# A nanobody interface with a Selenomonas sigma factor

## The starting design

The target is a sigma-70 family RNA polymerase sigma factor from Selenomonas, possibly a single domain of it. The binder is a 116-residue nanobody, numbered sequentially along its chain.

Target sequence: MNAKEFFQRNYYLEQRVNSRLRRLSDLRQLAGRVTSSLGREPVSGSADVHKLDGTIAKIVDMEREINEEIDRLVDAKRESMAVIRQVEHPDQQLVLELRYLDFKSWPAIAEEMGLSPRWVQTLHERALAAVENIFSQKA

Starting nanobody: EVQLVESGGGLVQAGGSLGLSCSASGLTVSDNTMGWYRQAPGKQREFVARIFFFGTIDYADTVKGRFTISRDNAKNTVYLQMNSLKPEDTAVYYCSSRSYNSGRYWGQGTLVTVSS

Predicted structure:
């Protein structure tokens, strides 16, 4: 796994967590509507109870999935932080942090560091090369 | 199927030393971040040591200078050398693995008892 692929994990995991959080919100709203319907509708209570039971089961499953994905994201960020700390050049460290931990755009990184976009690109390339060297020296 | 098997636990006197091993199957130790955790009776499982897949090592403050994590990639095994043991090190010690593409795996644990 090269350095760029390694850091891209954080972005994908964060997007998965966010997507699942949106689905959980939708399921909780559905449960609220079904609960209100049960309070008003005396007929077919068995069918309505099955809808609510099914929705609650999906909520529990989604909560478990979100917890597992958050755990993966926390571990992936910990690995990224650990390898970034091994990069000796402070500006190279900072570019990696802003880009791959904070997910900032390249213009935002250049503005924050007070550097030209071209210098930020050069620092980024050197930072990835430094991480590649760290990966190649693994014991 | 991923399997982690700890060994080397036992009873030891305070100030003594003990070496733990974690034999892995179904995964490659050098491709995973491997670690040791421990759980004392009535307490939550706590981090002890980890070796990242790229070779960098991380220790809990309470064990720095006394414990050493290492791996033998040819034997697909992770070790925890514990020196200068204290009664508060008494716990069940668990081997753990993590990779991006899989869940976290745990061994069954090995008991370490440090008597005063």
């Amino acid at each position: 796994m090269n350095a760029k692929e390694f850091f891209q994990r954080n972005y994908y995991l964060e997007q998965r967590v966010n997507s699942r959080l949106r689905r959980l919100s939708d399921l909780r709203q559905l449960a609220g509507r079904v609960t209100s319907s049960l309070g008003r509708e005396p007929v077919s209570g068995s069918a309505d109870v099955h809808k609510l039971d099914g929705t609650i089961a999906k909520i529990v499953d989604m909560e478990r999935e979100i917890n597992e994905e958050i755990d993966r994201l926390v571990d992936a960020k910990r690995e990224s932080m650990a390898v970034i700390r091994q990069v000796e050049h402070p500006d190279q460290q900072l570019v990696l942090e802003l880009r791959y931990l904070d997910f900032k755009s390249w213009p935002a990184i250049a503005e924050e560091m007070g550097l030209s976009p071209r210098w930020v690109q050069t620092l980024h390339e050197r930072a990835l090369a430094a991480v590649e060297n760290i990966f190649s020296q693994k014991a | 199927e991923v399997q982690l098997v700890e060994s080397g636990g036992g009873l030891v006197q305070a100030g003594g030393s003990l070496g733990l091993s974690c034999s892995a199957s179904g995964l490659t130790v050098s491709d995973n971040t491997m670690g040791w955790y421990r759980q004392a009776p009535g307490k939550q499982r706590e981090f002890v040591a980890r070796i990242f897949f790229f070779g960098t090592i991380d220790y809990a403050d309470t064990v720095k200078g006394r414990f050493t994590i290492s791996r033998d990639n040819a034997k697909n095994t992770v070790y925890l050398q514990m020196n200068s043991l204290k009664p508060e090190d008494t716990a069940v010690y668990y081997c753990s693995s993590r990779s991006y593409n899989s869940g976290r795996y745990w061994g069954q644990g090995t008991l370490v008892t440090v008597s005063s």

All structures and effects here come from comparing computed interfaces, and none is measured.

The nanobody sits against a largely helical surface. In CDR2, Arg50 and Phe52 lie against target Arg78, with Phe52 also reaching target Glu79 and Ala82. Phe53 and Phe54 cover target Phe6, Glu79, Ala82, Val83 and Phe135. In CDR1, Ser30 and Asp31 engage target Lys138, and Thr33 hydrogen-bonds to target Glu79. In CDR3, Arg98 and Arg104 form salt bridges with target Asp75, while Tyr100 rests on target Arg9 and Leu13.

Each variant is built on the best design so far, the baseline, and compared with it. Changed residues always belong to the nanobody.

## The CDR2 aromatics

Changing Phe52 to Asn and Phe53 to Trp has a strongly negative predicted effect. The variant cannot be placed reliably on the target. Asn offers less surface to target Arg78, Glu79 and Ala82, and Trp may crowd target Phe6 and Phe135; either could be responsible.

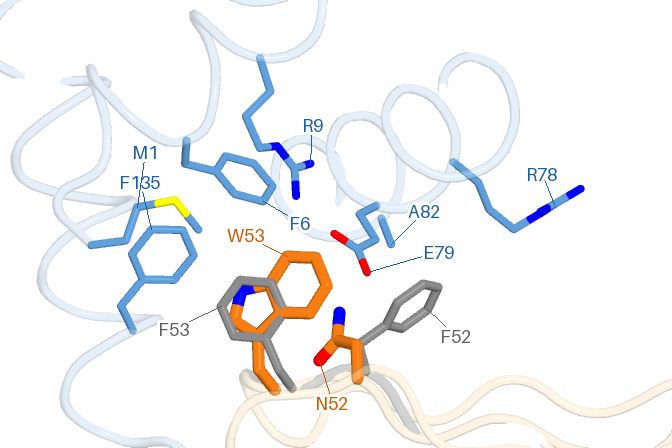
Phe52 to Asn and Phe53 to Trp, overlaid on the earlier pose near target Phe6, Glu79 and Phe135, with old side chains gray, new ones orange and target residues blue. In every panel, a dashed line is a polar contact in that particular model; only those that persist from model to model count as bonds in the text.

Phe52 to Tyr with Thr56 to Ser is predicted to boost binding. Tyr52 keeps the ring's contacts with target Arg78, Glu79 and Ala82, and its hydroxyl may suit these partly charged surroundings. Ser56 hydrogen-bonds to target Gln86, which Thr only grazes. The two contributions cannot be separated, and both changes enter the baseline.

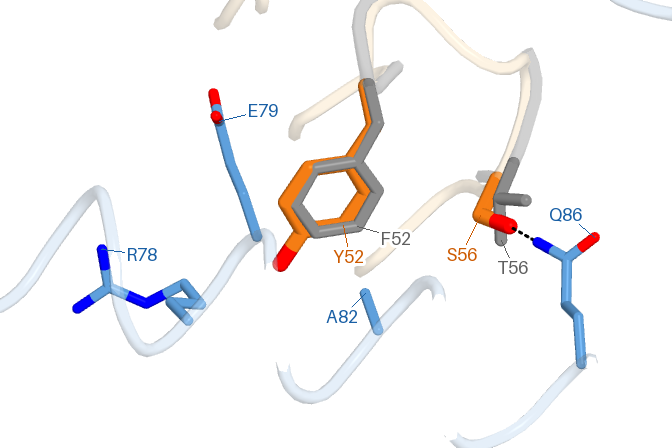
Phe52 to Tyr and Thr56 to Ser, with target Arg78, Glu79, Ala82 and Gln86.

## Contacts across the three loops

A variant with Phe53 to Leu, Phe54 to Leu, Asn101 to Leu and Arg104 to Tyr is computed to be highly unfavorable. Its position on the target is uncertain. The leucines at 53 and 54 may cover target Phe135 and its neighbors less well than rings do, and Tyr104 cannot form a salt bridge with target Asp75.

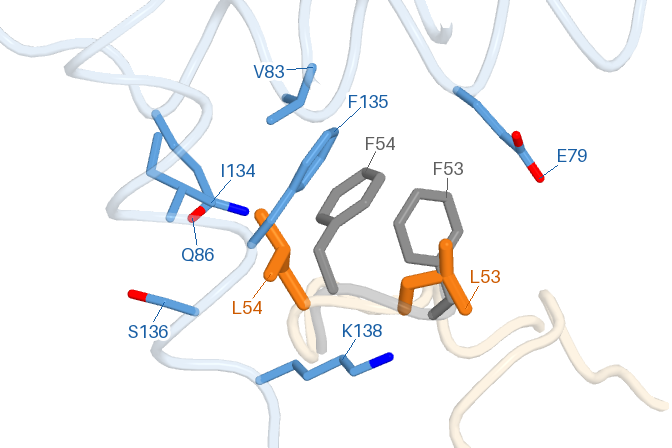
Phe53 to Leu and Phe54 to Leu, overlaid on the earlier pose near target Val83, Ile134 and Phe135.

Arg50 to Phe with Tyr100 to Asn is predicted to diminish binding sharply. Phe50 lies against target Asp75 and Arg78, removing a pairing of positive charges. Nanobody Tyr37, Phe47 and Phe54 gain contacts with target Asp75, Arg78 and Glu79, respectively. However, baseline Tyr100 rests on target Met1 and Arg9, whereas Asn only brushes Met1. The contacts do not readily explain so large a loss.

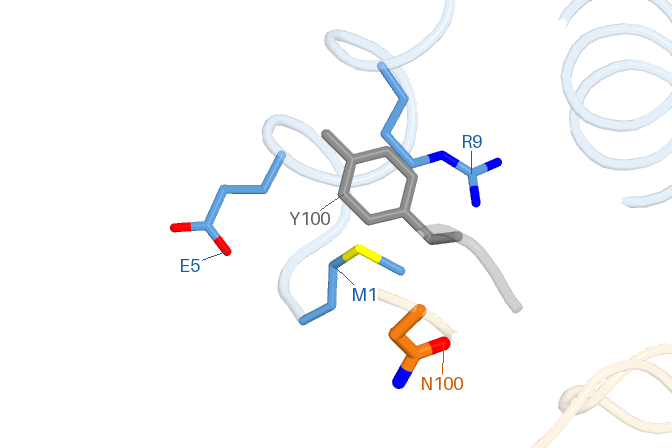
Tyr100 to Asn, with target Met1, Glu5 and Arg9.

The predicted effect of Asp31 to Glu, Thr33 to Leu, Phe54 to Leu and Tyr100 to Leu is strongly negative. No dependable binding mode emerges. Glu31 keeps the charge that pairs with target Lys138, but Leu33 lacks a hydroxyl for target Glu79, and the other leucines replace rings that lie against the target.

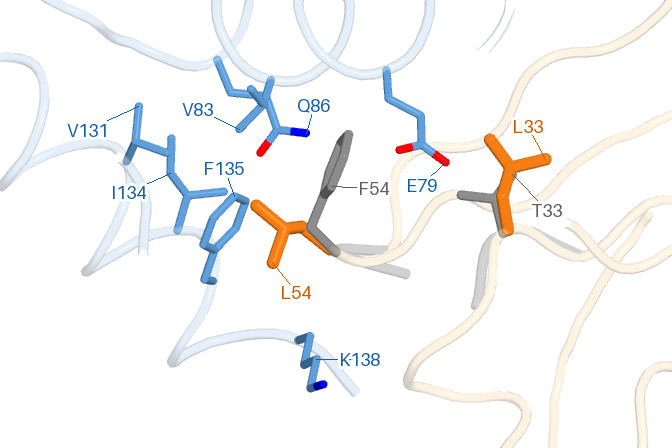
Thr33 to Leu and Phe54 to Leu, overlaid on the earlier pose near target Glu79, Val83 and Phe135.

Combining Arg50 to Lys, Tyr52 to Val, Phe54 to Lys and Arg104 to His is computed to be very unfavorable. The complex is poorly defined. Plausible costs include a charge facing nonpolar target Val83 and Phe135, less cover over target Arg78, and a mostly neutral His in place of the partner for target Asp75.

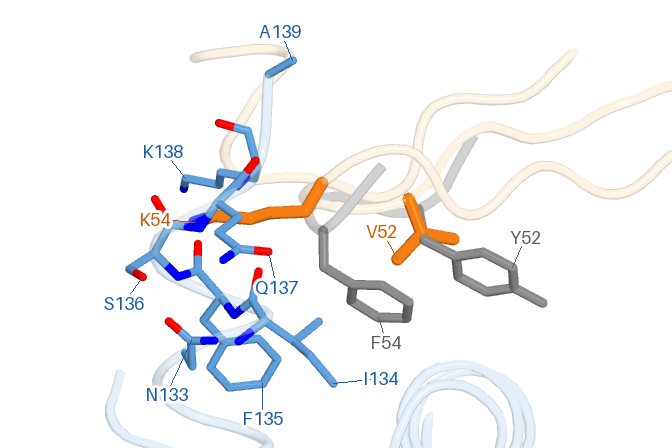
Tyr52 to Val and Phe54 to Lys, overlaid on the earlier pose near target Ile134, Phe135 and Lys138.

Asp31 to Gly, Ser56 to Glu, Arg98 to Lys and Tyr100 to Ala together are predicted to diminish binding greatly. The resulting placement is unreliable. Gly31 gives up the salt bridge to target Lys138, and Ala100 has little to offer target Met1 and Arg9. Lys98 stays positive but lacks the flat guanidinium group that may help Arg fit against target Arg72 and Asp75.

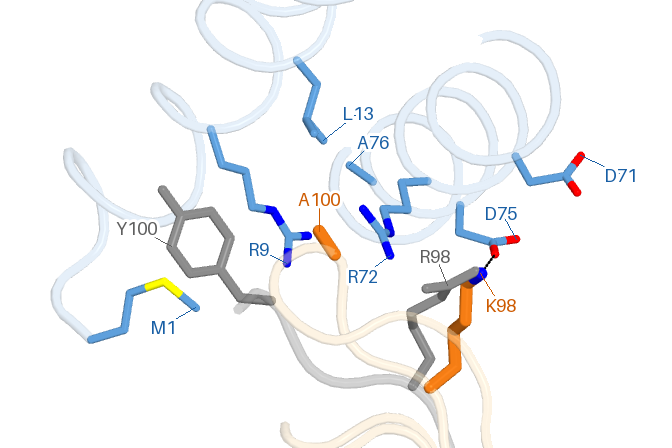
Arg98 to Lys and Tyr100 to Ala, with target Met1, Arg9, Arg72 and Asp75.

For Phe53 to Ile, Phe54 to Asn, Arg98 to Lys and Ser102 to Trp, the predicted effect is strongly negative. No clear docking is found. Both rings on target Phe135 are gone, the partner for target Asp75 is altered, and a bulky Trp replaces a Ser that skims target Arg72. Any of these could contribute.

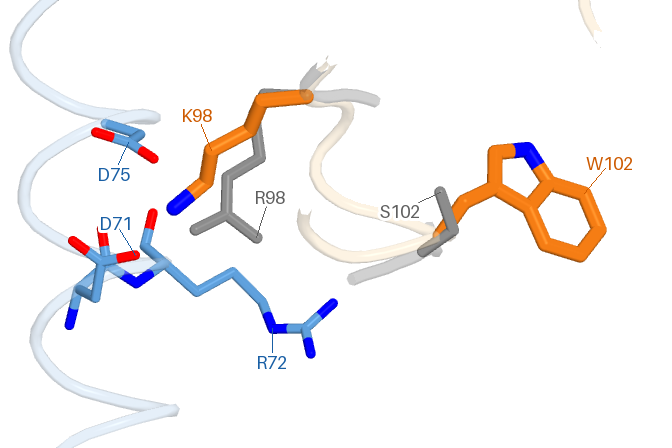
Arg98 to Lys and Ser102 to Trp, overlaid on the earlier pose near target Asp71, Arg72 and Asp75.

The set Tyr52 to Phe, Phe54 to Leu, Asp58 to Glu and Tyr100 to Phe is computed to be highly unfavorable. Although each change is conservative, the nanobody has no well-defined position. Phe52 already docks in the starting design, so suspicion falls more on the others, including the loss of the ring against target Ala82, Val83 and Phe135.

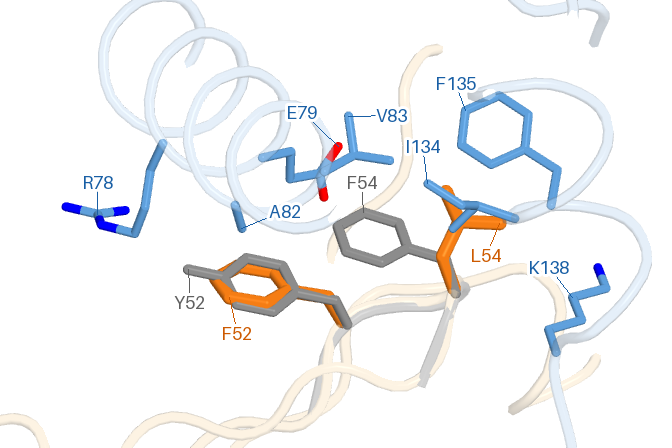
Tyr52 to Phe and Phe54 to Leu, overlaid on the earlier pose near target Arg78, Ala82, Val83 and Phe135.

## CDR3 and the surrounding positions

Asn101 to Tyr with Gly103 to Pro is computed to be roughly neutral. Asn101 has no consistent partner, and Tyr only grazes target Met1 and Arg72. Pro103, like Gly, just reaches target Arg72. Little interface is added, and the baseline stays.

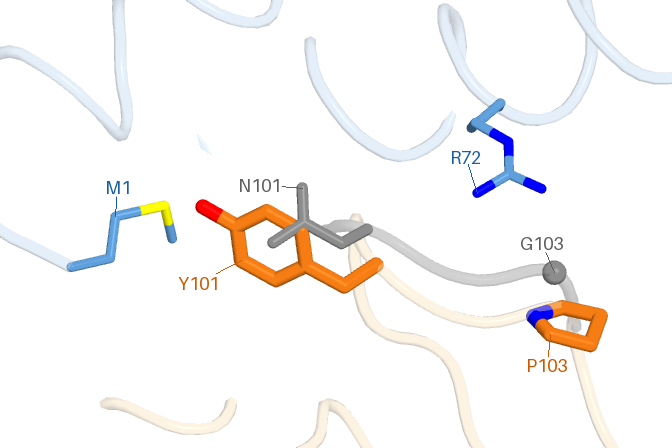
Asn101 to Tyr and Gly103 to Pro, with target Met1 and Arg72.

Thr33 to Ser, Tyr52 to His, Ser102 to Asn and Arg104 to Gln are together predicted to diminish binding severely. The arrangement of the complex is in doubt. Ser33 could still hydrogen-bond to target Glu79, but His52 offers a smaller ring, and neutral Gln104 cannot keep the salt bridge to target Asp75.

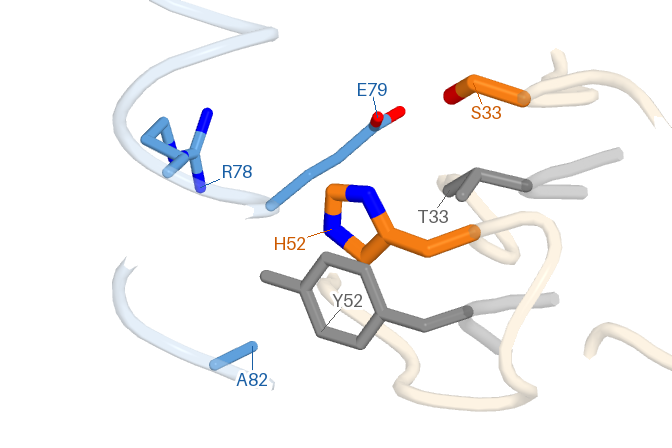
Thr33 to Ser and Tyr52 to His, with target Arg78, Glu79 and Ala82.

Ile57 to Thr with Asn101 to Tyr leaves predicted binding essentially unchanged. Neither position holds a consistent target contact before or after, which probably explains the indifference. Neither change is kept.

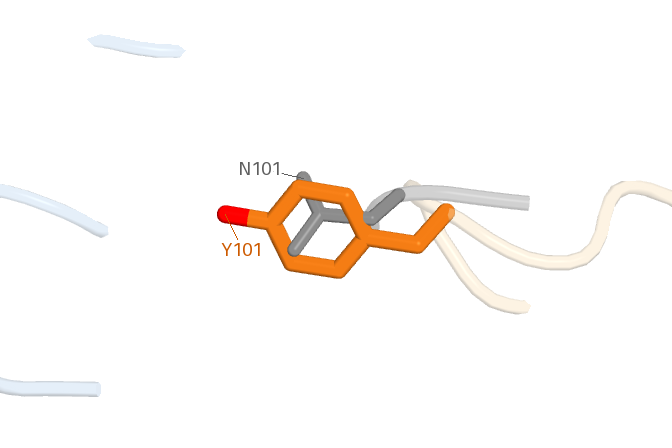
Asn101 to Tyr, with no target residue near enough to be drawn.

The combination of Asn32 to Ser, Tyr100 to Gly, Asn101 to Tyr and Gly103 to Pro has a positive predicted effect. Gly100 retains only a light touch on target Arg9. Tyr101 now lies against target Arg9, Tyr12 and Leu13, and makes a backbone-mediated hydrogen bond with target Arg72. Ser32 has no regular partner, and Pro103 remains peripheral.

Since Tyr101 and Pro103 are neutral as a pair, the gain appears to need Gly100, Ser32 or both. A likely reading is that Gly100 supplies the room or flexibility for the neighboring ring to settle. All four changes enter the baseline.

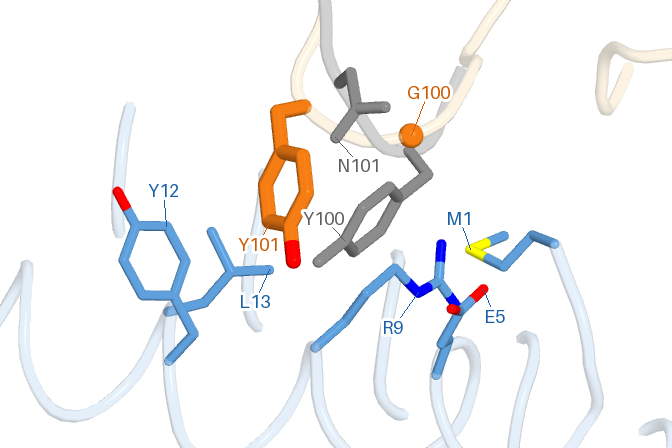
Tyr100 to Gly and Asn101 to Tyr, with target Arg9, Tyr12 and Leu13.

## The Phe135 patch and the charged helix

Ser30 to Tyr with Phe53 to Val is computed to be very unfavorable. The variant finds no trustworthy position. Val is probably too short to span target Phe6, Glu79 and Phe135, while Tyr30 adds bulk where Ser only skims target Lys138.

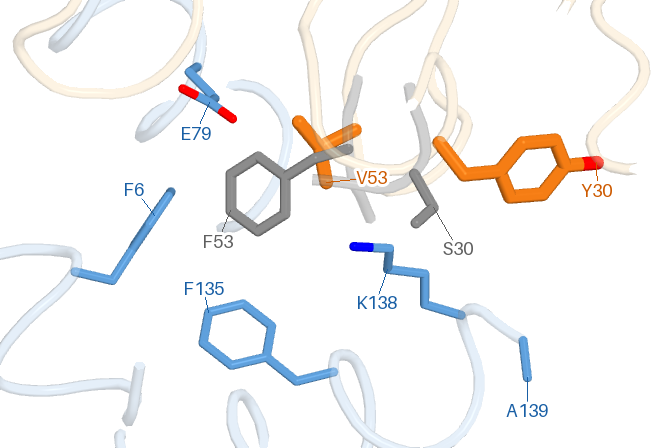
Ser30 to Tyr and Phe53 to Val, with target Phe6, Glu79, Phe135 and Lys138.

Arg50 to Glu with Gly100 to Ala has a large negative predicted effect. Glu might be expected to complement target Arg78, yet no reliable complex forms in the prediction. Nearby target Asp75 and Glu79 may repel it, or Ala100 may restrict the loop carrying Tyr101.

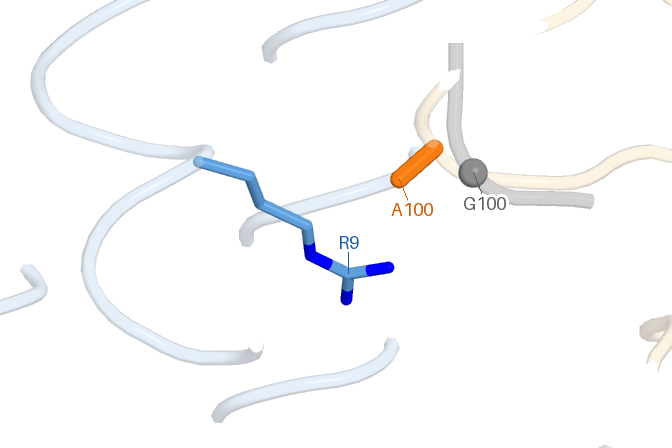
Gly100 to Ala, with target Arg9.

Asp31 to Glu, Arg50 to Glu, Phe54 to Leu and Arg104 to Pro are jointly predicted to diminish binding sharply. The docking is uncertain. Baseline Arg104 now pairs with both Asp71 and Asp75 of the target, which Pro cannot do, and Phe54 now extends to target Ile134, which Leu may cover less well.

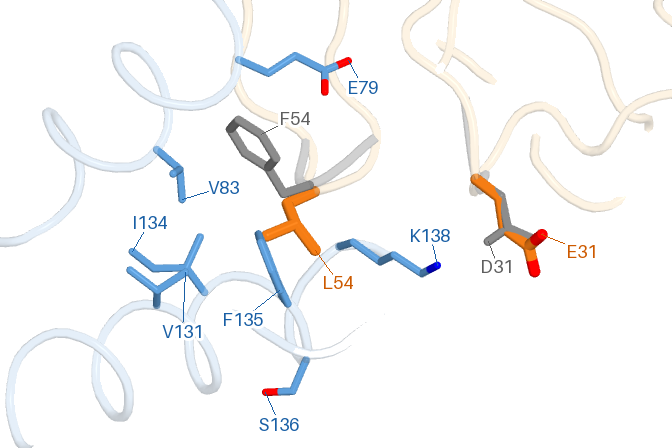
Asp31 to Glu and Phe54 to Leu, overlaid on the earlier pose near target Val83, Ile134, Phe135 and Lys138.

Arg50 to Lys with Phe54 to Ile is computed to be highly unfavorable. Charge and hydrophobicity are preserved, but a dependable placement is not. Shape may therefore matter, either against target Arg78 or over target Ala82, Val83, Ile134 and Phe135.

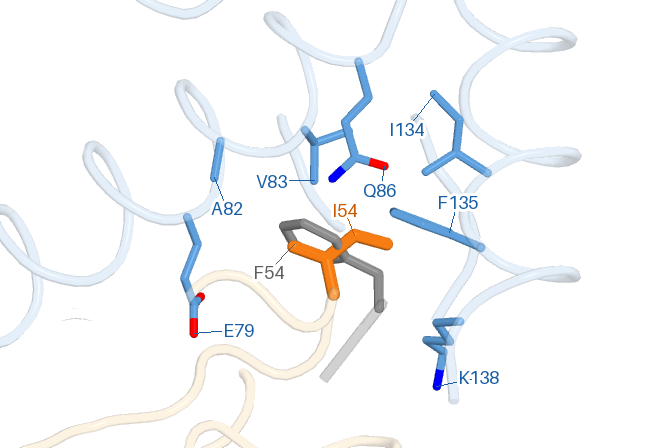
Phe54 to Ile, with target Ala82, Val83, Ile134 and Phe135.

For Phe53 to Leu with Arg98 to Lys, the predicted effect is strongly negative. The binding mode is unresolved. Leu removes the ring against target Phe6 and Phe135, and Lys may not reproduce the way Arg reaches both target Asp71 and Asp75. The cost cannot be assigned to either alone.

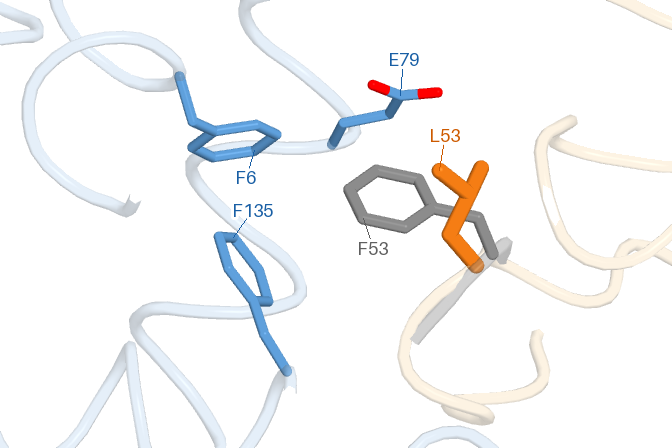
Phe53 to Leu, overlaid on the earlier pose near target Phe6, Glu79 and Phe135.

## The resulting complex

The best design carries Asn32 to Ser, Phe52 to Tyr, Thr56 to Ser, Tyr100 to Gly, Asn101 to Tyr and Gly103 to Pro. Its interface is modelled with confidence, and it is predicted to bind far better than the starting design.

Final nanobody: EVQLVESGGGLVQAGGSLGLSCSASGLTVSDSTMGWYRQAPGKQREFVARIYFFGSIDYADTVKGRFTISRDNAKNTVYLQMNSLKPEDTAVYYCSSRSGYSPRYWGQGTLVTVSS

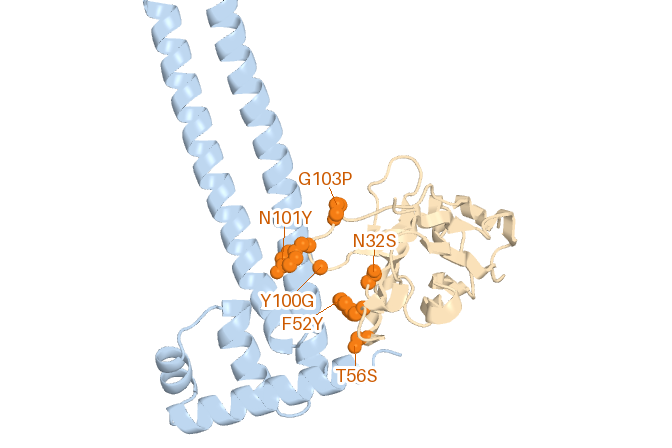
The whole final complex, with the target pale blue, the nanobody pale orange and side chains that differ from the start as orange spheres.

## What the predictions favor

The predictions favor an aromatic center in CDR2: Phe53 and Phe54 over target Phe6, Ala82, Val83, Ile134 and Phe135, and Tyr52 along target Arg78 and Glu79. Tyr52 arrives with Ser56, whose hydrogen bond to target Gln86 is not among the final contacts. In CDR3, they favor Arg98 and Arg104 against target Asp71 and Asp75, and Tyr101 on target Arg9, Tyr12 and Leu13, apparently helped by Gly100.

Around these, the favored design holds Asp31 to target Lys138, Thr33 to target Glu79 and Asp58 to target Arg85. Framework Arg71 hydrogen-bonds to the backbone of target Lys138. Arg50 remains against target Arg78 despite their like charges.

The predictions argue against replacing Phe53, Phe54, Arg50, Arg98 or Arg104. Every variant that does so fares much worse, even with similar side chains, although each carries other changes that could share the blame. An added ring is also not enough in itself: Tyr101 accompanies a predicted gain only when it settles against the target.